Side-chain edits in a minibinder against a Clostridium helix-turn-helix domain

The target was a helix-turn-helix domain from Clostridium.

Target sequence: MLDNNTTELDNIINNINSESELDNFIKNTLSPIPKLTFSKYLDSLRISKKIKKSELIANADIHRNYGYQILNGTKNPSRDNVLKLCLACKLSIDESNRCLTLAGFNKLYSKNARDGLIIYFINNGYSVIDANLKLAELELELLGNVE

Starting binder sequence: SAAALRAAIEATRRRIAELKRQLDAAREERRRGREGLTDDQLENPSPEGRRHTDRVQELQHQLYQAFEELARLKRQQ

Co-folded model of the target and the binder:
Amino acid sequence: MLDNNTTELDNIINNINSESELDNFIKNTLSPIPKLTFSKYLDSLRISKKIKKSELIANADIHRNYGYQILNGTKNPSRDNVLKLCLACKLSIDESNRCLTLAGFNKLYSKNARDGLIIYFINNGYSVIDANLKLAELELELLGNVE
Amino acid sequence: SAAALRAAIEATRRRIAELKRQLDAAREERRRGREGLTDDQLENPSPEGRRHTDRVQELQHQLYQAFEELARLKRQQ
Repeated sequence: MLDNNTTELDNIINNINSESELDNFIKNTLSPIPKLTFSKYLDSLRISKKIKKSELIANADIHRNYGYQILNGTKNPSRDNVLKLCLACKLSIDESNRCLTLAGFNKLYSKNARDGLIIYFINNGYSVIDANLKLAELELELLGNVE
Repeated sequence: SAAALRAAIEATRRRIAELKRQLDAAREERRRGREGLTDDQLENPSPEGRRHTDRVQELQHQLYQAFEELARLKRQQ
């Protein structure tokens, strides 16, 4: 079967020359590919890092009920809630940007001062609390409250 | 005045330090209460477990507010 590699899929799509080929591609190639969601990706990372759901939610400074709703996929997080979860889960910058993309947000942009600091916090394993202390000292918008 | 503003900033920093200490203590109390609990019990806490979680959440909220106050005060310098 075809690899789920994006470049491979792009090449196949670019060479489709009819709606019949398109229908076959959808049925036989795209439909069998499991869809990765933010909640599934984050949960797999949480498990690999041996972090309990309750611990992740508490360390992310997210209200308990809302946090479980984010993790099970029934609520969409804000961008700041994604970033708080990334910090609390001790994710790499690549993992964090994938979380942002899967949740429908722009990746961290190093030429934005606040995003640059968040990249630094992620790379250096800052807690949400320590990140917000630094943001406050530098007069930048805090990683926001839940709700 | 500049002196009053500096005093307010220092008072806010002292409050943040105190809140961090209280948060550390509340997290330790919650950790002790969670020892030996199953994943189901952690997701469906007893009234005592809810009190520990609520205390931690309240302190985190107060820290967030104190951080916002610090930023506001520093912008006035």

All structures and binding effects described here were computed rather than measured.

1. The first mutant carried L23K, in binder helix 1, where the leucine rested against target I129. With this edit, engagement with the target was predicted to be severely impaired. No reliable bound arrangement emerged, probably because a charged lysine was a poor partner for a hydrophobic isoleucine. The starting design remained the current lead.

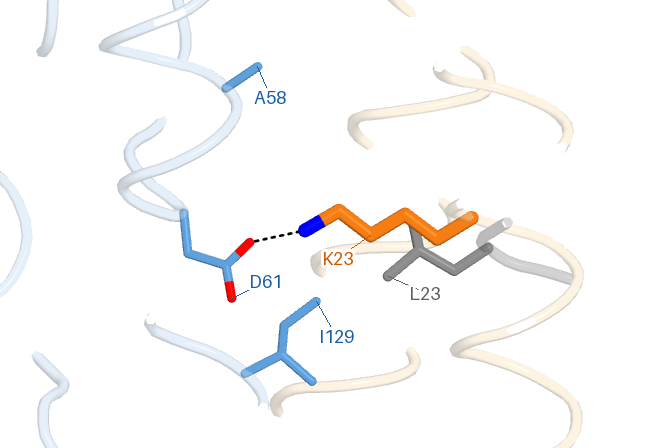
L23K near target A58, D61 and I129, with the old side chain gray, the new one orange and target residues blue. Each close-up shows one of several predicted models, with close polar atoms joined by dashes; the text goes by what most predictions agree on, which may be fewer bonds.

2. F67Y added a hydroxyl to a helix 3 ring that lay among target I129, N132, L133 and L142. The edit was expected to weaken binding, and it was dropped. The mutant could not be placed on the target with confidence, but a polar group may have been costly in these largely nonpolar surroundings.

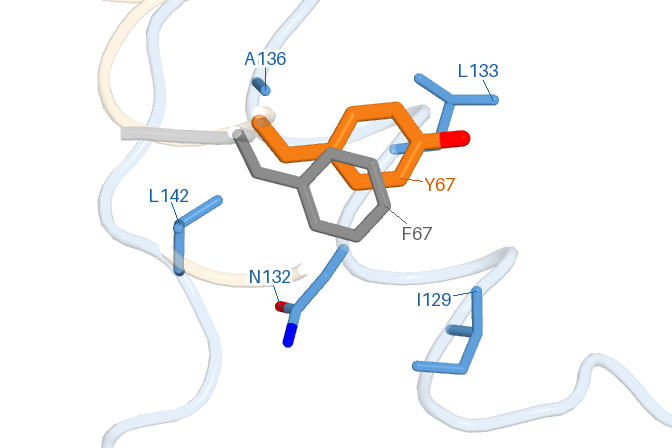
F67Y, laid onto the earlier design's pose, with target I129, N132, L133, A136 and L142.

3. K20Y/R34L changed two helix 1 residues: K20 formed a salt bridge with target D130, and R34 grazed target S54 and E55. The model expected binding to fall sharply. It gave no dependable pose, and the pair was set aside. Loss of the charge pairing was one possible cause, though the two edits could not be judged separately.

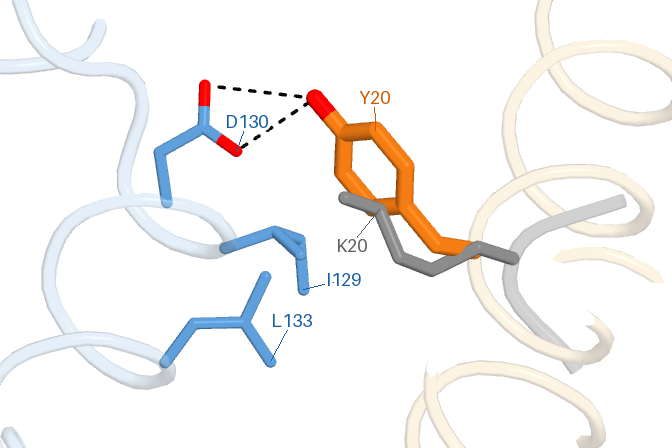
K20Y with target I129, D130 and L133.

4. Next came R30F/D39E. R30, in helix 1, only brushed target A58, while D39, in helix 2, had no lasting contact. The prediction was greatly enhanced binding, and this mutant became the current lead. F30 lay against target S54 and A58, whereas E39 had no steady partner in this structure. That suggested a gain from covering small residues with a flat ring, but neither edit was tested alone.

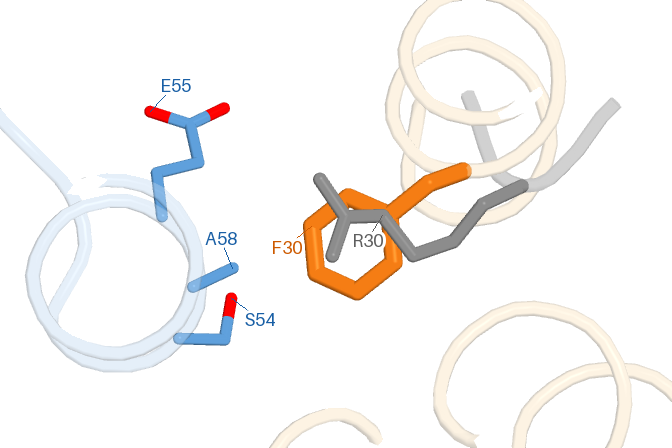
R30F with target S54, E55 and A58.

5. R34Q replaced the helix 1 arginine that skimmed target S54. With glutamine there, engagement was predicted to be enhanced, and the edit joined the current lead. Q34 formed a hydrogen bond with target S54, so the shorter, neutral amide probably met the serine at a better distance than arginine had.

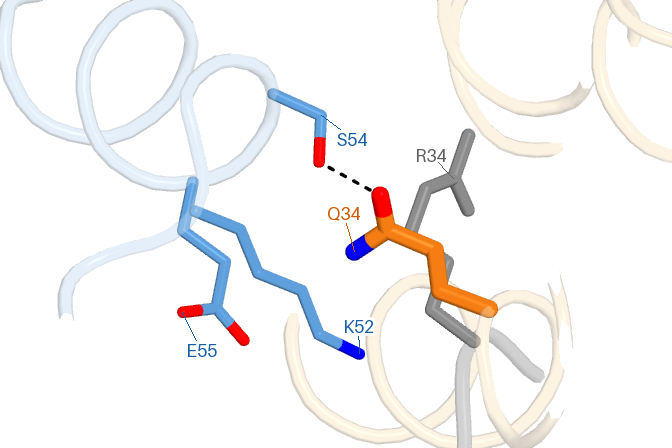
R34Q with target K52, S54 and E55.

6. K20I/F67M altered helices 1 and 3. K20 touched target I129 and paired with D130, while F67 contacted target I129, N132, L133 and L142. The edits were expected to leave binding about as it was. I20 kept only target I129, and M67 only target N132 and L133. The thinner contacts did not explain the tie, although both replacements were hydrophobic. The current lead stood.

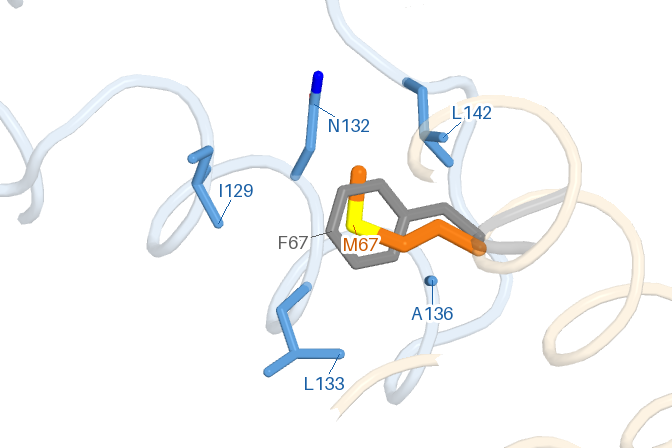
F67M with target I129, N132, L133, A136 and L142.

7. In R27H/A71I, the helix 1 arginine had donated a hydrogen bond to the backbone of target A58, and the helix 3 alanine had touched target A136. The model expected binding to rise, and both edits entered the current lead. H27 leaned on target A58, I71 reached target A136, E139 and L142, and binder F67 gained contact with target A136. The larger isoleucine plausibly filled spare room, though the histidine may also have contributed.

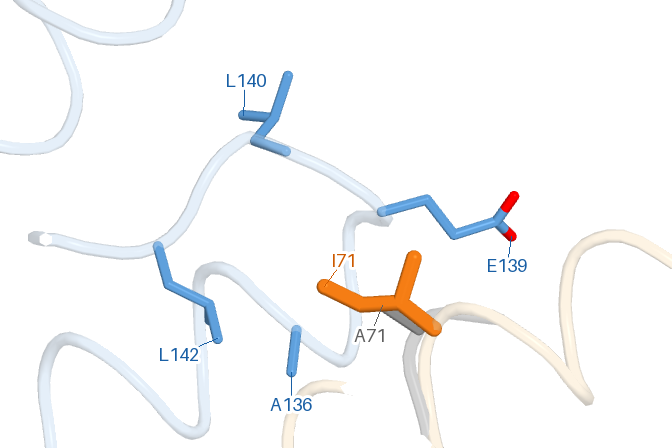
A71I with target A136, E139, L140 and L142.

8. The next mutant was L42Q, at a helix 2 residue joined to target R64 by a backbone hydrogen bond. The predicted call was essentially no change, and the edit was not kept. Q42 touched target K52 and hydrogen-bonded to target S54, while binder E39 stopped packing against target K53. The gains and losses may have cancelled.

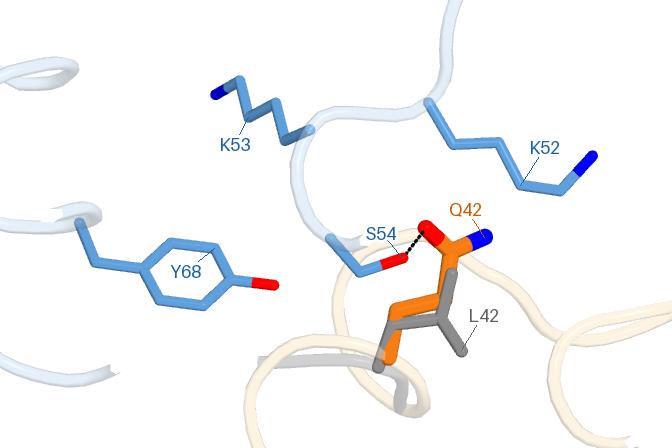
L42Q with target K52, K53, S54 and Y68.

9. Q34T/V56F replaced the glutamine bonded to target S54 and a helix 3 valine that scarcely reached target A58. With both edits, engagement was predicted to be impaired, so neither was retained. T34 merely grazed target K52. F56 settled on target A58, but binder H27 and F30 lost their contacts there. Threonine was probably too short for the hydrogen bond, and the new ring may have displaced its neighbors.

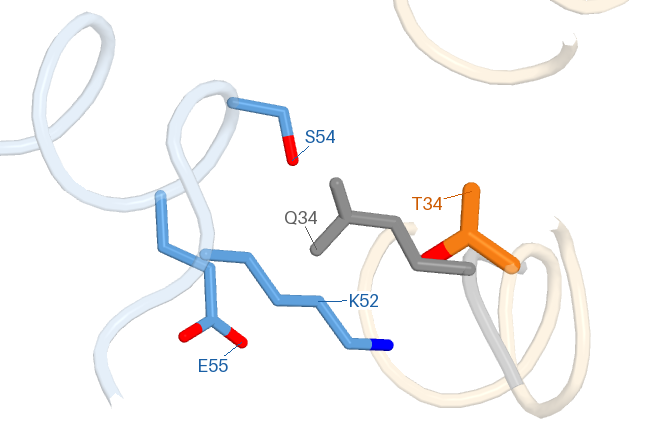
Q34T with target K52, S54 and E55.

10. Q34R/Y64H restored arginine in place of the glutamine bonded to target S54, and changed a helix 3 tyrosine lying on target L142 and G144. The pair was expected to weaken binding and was dropped. R34 hardly met the serine. H64 touched target L142 and hydrogen-bonded to target N145, and binder E68 also reached L142. The lost bond to S54 was the likelier cause, given the single edit in mutant 5.

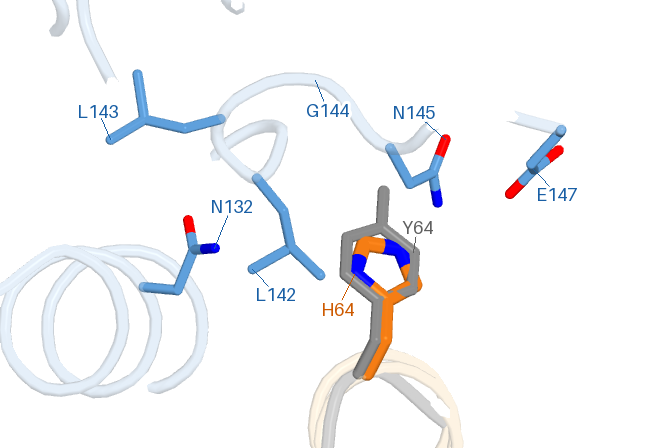
Y64H with target L142, G144, N145 and nearby residues.

11. F30Y/F67Y added hydroxyls to two binder rings, the first on target S54 and A58, the second among target I129, N132, L133, A136 and L142. The model expected binding to fall, leaving the current lead in place. Both rings kept their neighbors, with Y67 now hydrogen-bonded to the backbone of target I129. That bond may not have repaid the cost of taking a hydroxyl out of water. This agreed with mutant 2, but left the effect of F30Y unresolved.

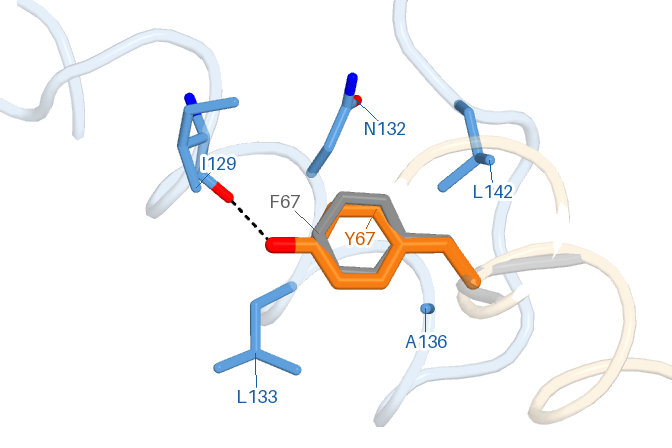
F67Y with target I129, N132, L133, A136 and L142.

12. I16N came next, at a helix 1 position that packed against target L133. The prediction was reduced binding, and isoleucine stayed. N16 made only glancing contact with that leucine, and binder K20 lost its salt bridge to target D130, although binder E68 picked up target L142. A polar amide probably covered the leucine poorly and loosened this stretch of the helix.

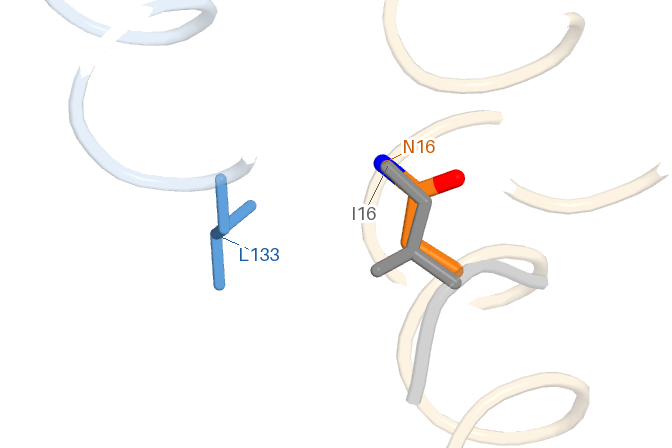
I16N with target L133.

13. E39Y removed a helix 2 glutamate that, in the current lead, formed a salt bridge with target R46, lay against target K53 and hydrogen-bonded to its backbone. With tyrosine there, engagement was predicted to be badly impaired, and the edit was discarded. Y39 found no stable partner. Binder K20, Q34 and E43 also lost their bonds to target D130, S54 and R64, respectively, while binder Q60 gained one to target D61. Such scattered changes suggested that the glutamate helped position the whole binder.

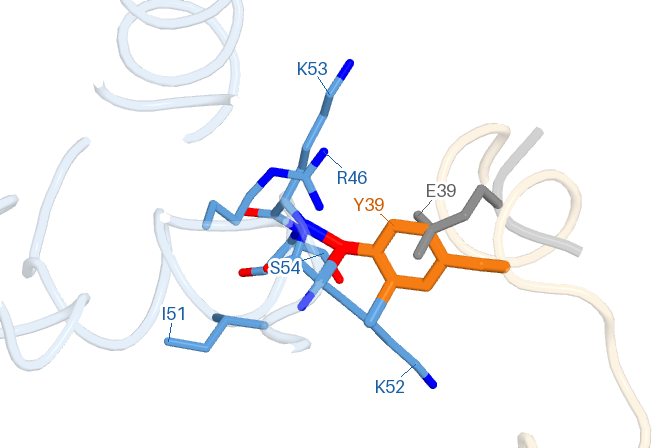
E39Y, with the old binder laid onto the new pose, near target R46, K52, K53 and S54.

14. Q34G/E43R changed the glutamine bonded to target S54 and a helix 2 glutamate that touched target Y68 and made a backbone hydrogen bond with target R64. The model expected binding to fall steeply, and the current lead was kept. G34 only skimmed target K52, R43 retained just the Y68 contact, and binder E39 lost its salt bridge to target R46. Glycine may have loosened helix 1, and arginine may have been repelled by this basic part of the target.

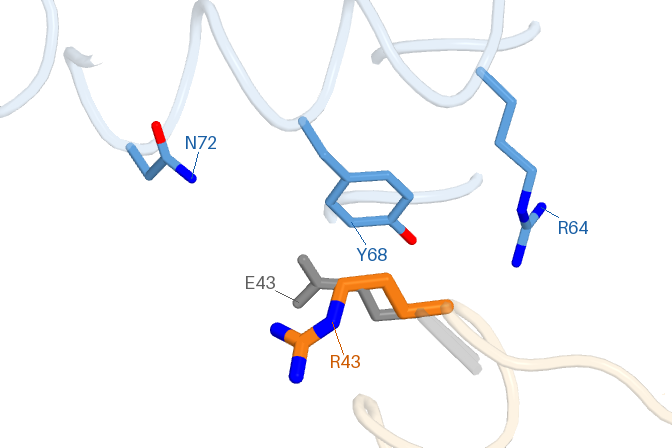
E43R with target R64, Y68 and N72.

15. E39W/E43W replaced both of those helix 2 glutamates, which had engaged target R46 and K53, and target R64 and Y68, respectively. The predicted call was greatly reduced binding, and the mutant was dropped. Both tryptophans and binder L42 lay on target Y68, and W39 still touched target K53. Binder Q60 and R75 gained polar links to target D61 and E139, but the glutamates' bonds vanished, as did that from binder Q34 to target S54. Aromatic bulk apparently could not replace this polar network.

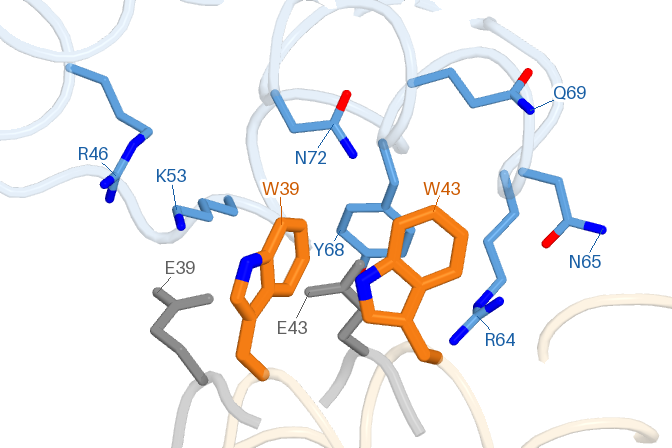
E39W/E43W with target R46, K53, R64, Y68 and nearby residues.

16. L42S/Y64H edited the leucine with a backbone bond to target R64 and the tyrosine on target L142 and G144. With these edits, engagement was predicted to be roughly preserved, and the current lead did not change. S42 made only faint contacts, and H64 lay against target L142 and N145. Binder L37 gained a backbone hydrogen bond to target K52 and binder E68 reached target L142, perhaps in compensation. The tolerance of H64 here again pointed to Q34R as the liability in mutant 10.

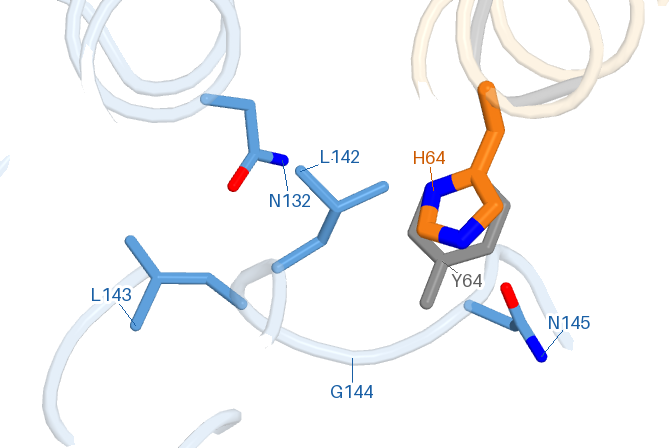
Y64H with target N132, L142, L143, G144 and N145.

17. R50P/K74R changed two helix 3 residues. R50 sat near the like charge of target R64, while K74 touched target E137 and E139 and formed a salt bridge with the former. The pair was expected to weaken binding greatly and was not kept. P50 had no persistent contact, and R74 moved its salt bridge to target E139 while bonding to the E137 backbone. Binder I16 and L70 lost contact with target L133 and E137, respectively. Proline may have distorted the helix, outweighing any relief of repulsion, but the shifted salt bridge could also have mattered.

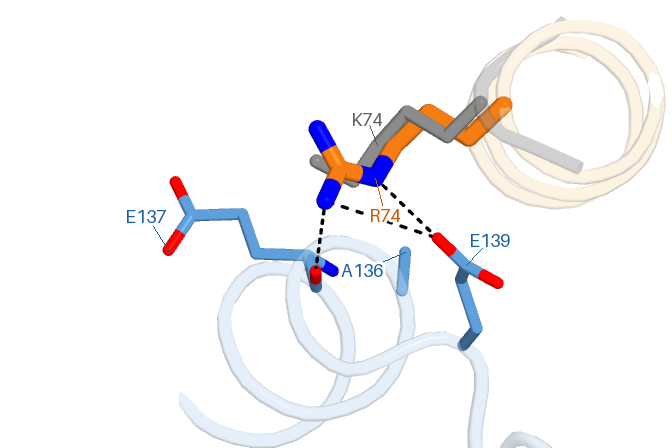
K74R with target A136, E137 and E139.

18. L42F/I71V enlarged the leucine linked through the backbone to target R64 and shortened the isoleucine spanning target A136, E139 and L142. The model expected binding to fall, so neither edit was carried forward. F42 kept the backbone bond and added target K52 and S54, whereas V71 reached only target A136. Since binder position 42 had tolerated other residues, the smaller valine was the more plausible cause.

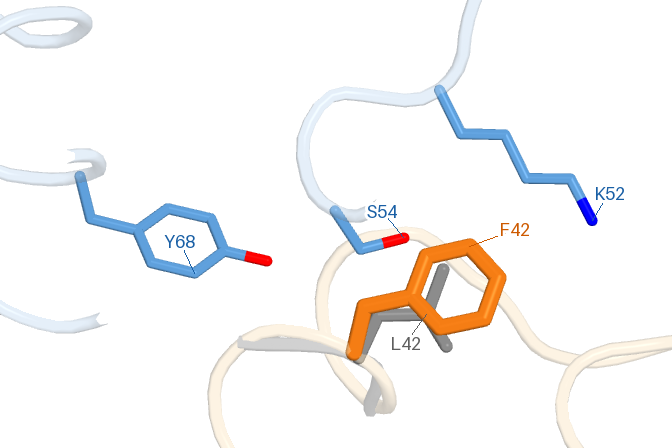
L42F with target K52, S54 and Y68.

19. Q60H changed a helix 3 glutamine that hydrogen-bonded to the backbone of target A58 and rested on target D61. The prediction was little effect on binding, and the current lead stayed. H60 kept both contacts and added target I129. Binder H27 gained a hydrogen bond to target N59, while binder L42 lost its own to target R64. Histidine seemed to do much the same job as glutamine.

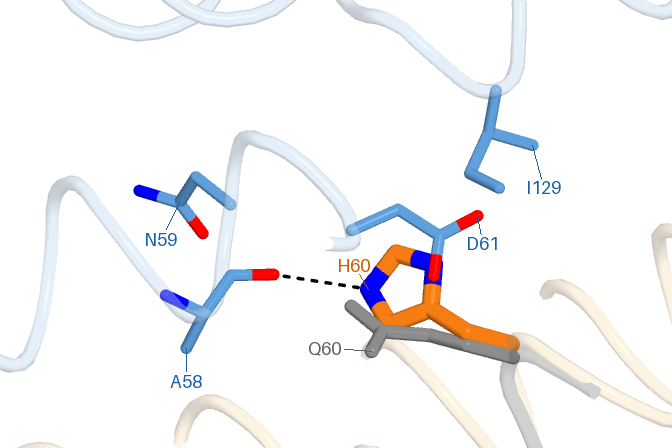
Q60H with target A58, N59, D61 and I129.

The best design of the series was mutant 7, which differed from the start by R27H/R30F/R34Q/D39E/A71I. It was predicted to bind far better than the starting design, and its interface was modelled with confidence.

Final binder sequence: SAAALRAAIEATRRRIAELKRQLDAAHEEFRRGQEGLTEDQLENPSPEGRRHTDRVQELQHQLYQAFEELIRLKRQQ

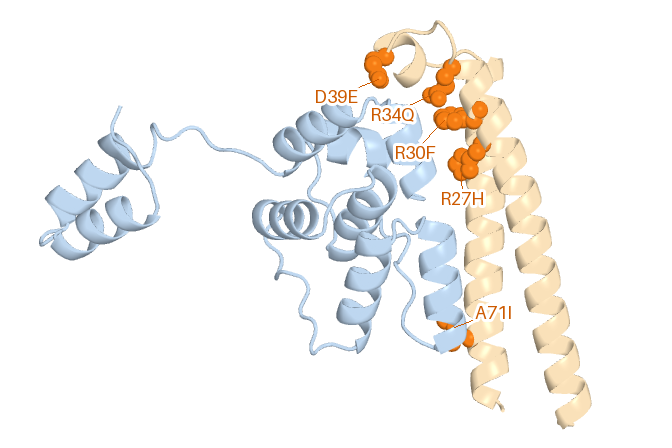
The final complex, with the target pale blue, the binder pale orange and the side chains that differ from the start as orange spheres.

Overall, the predictions favored nonpolar cover for target I129, L133, A136 and L142, supplied by binder I16, L23, F67 and I71. Methionine at 67 was tolerated alongside K20I, and the reach of isoleucine at 71 appeared useful, though it was only varied in pairs. Around target S54 and A58, the best design placed an aromatic ring at binder position 30 and a hydrogen-bonding glutamine at 34. Toward target R46, K53 and R64, the predictions favored glutamate at binder position 39 and, less certainly, at 43. Binder positions 42, 60 and 64 accepted some substitutions.

The predictions disfavored charged or polar groups at binder positions 16, 23 and 67, and aromatic residues in place of E39. Paired edits also cautioned against replacing Q34, crowding target A58 with a ring at binder position 56, and combining proline at 50 with arginine at 74. Added contacts did not improve predicted binding when they came at the expense of these hydrophobic and polar anchors.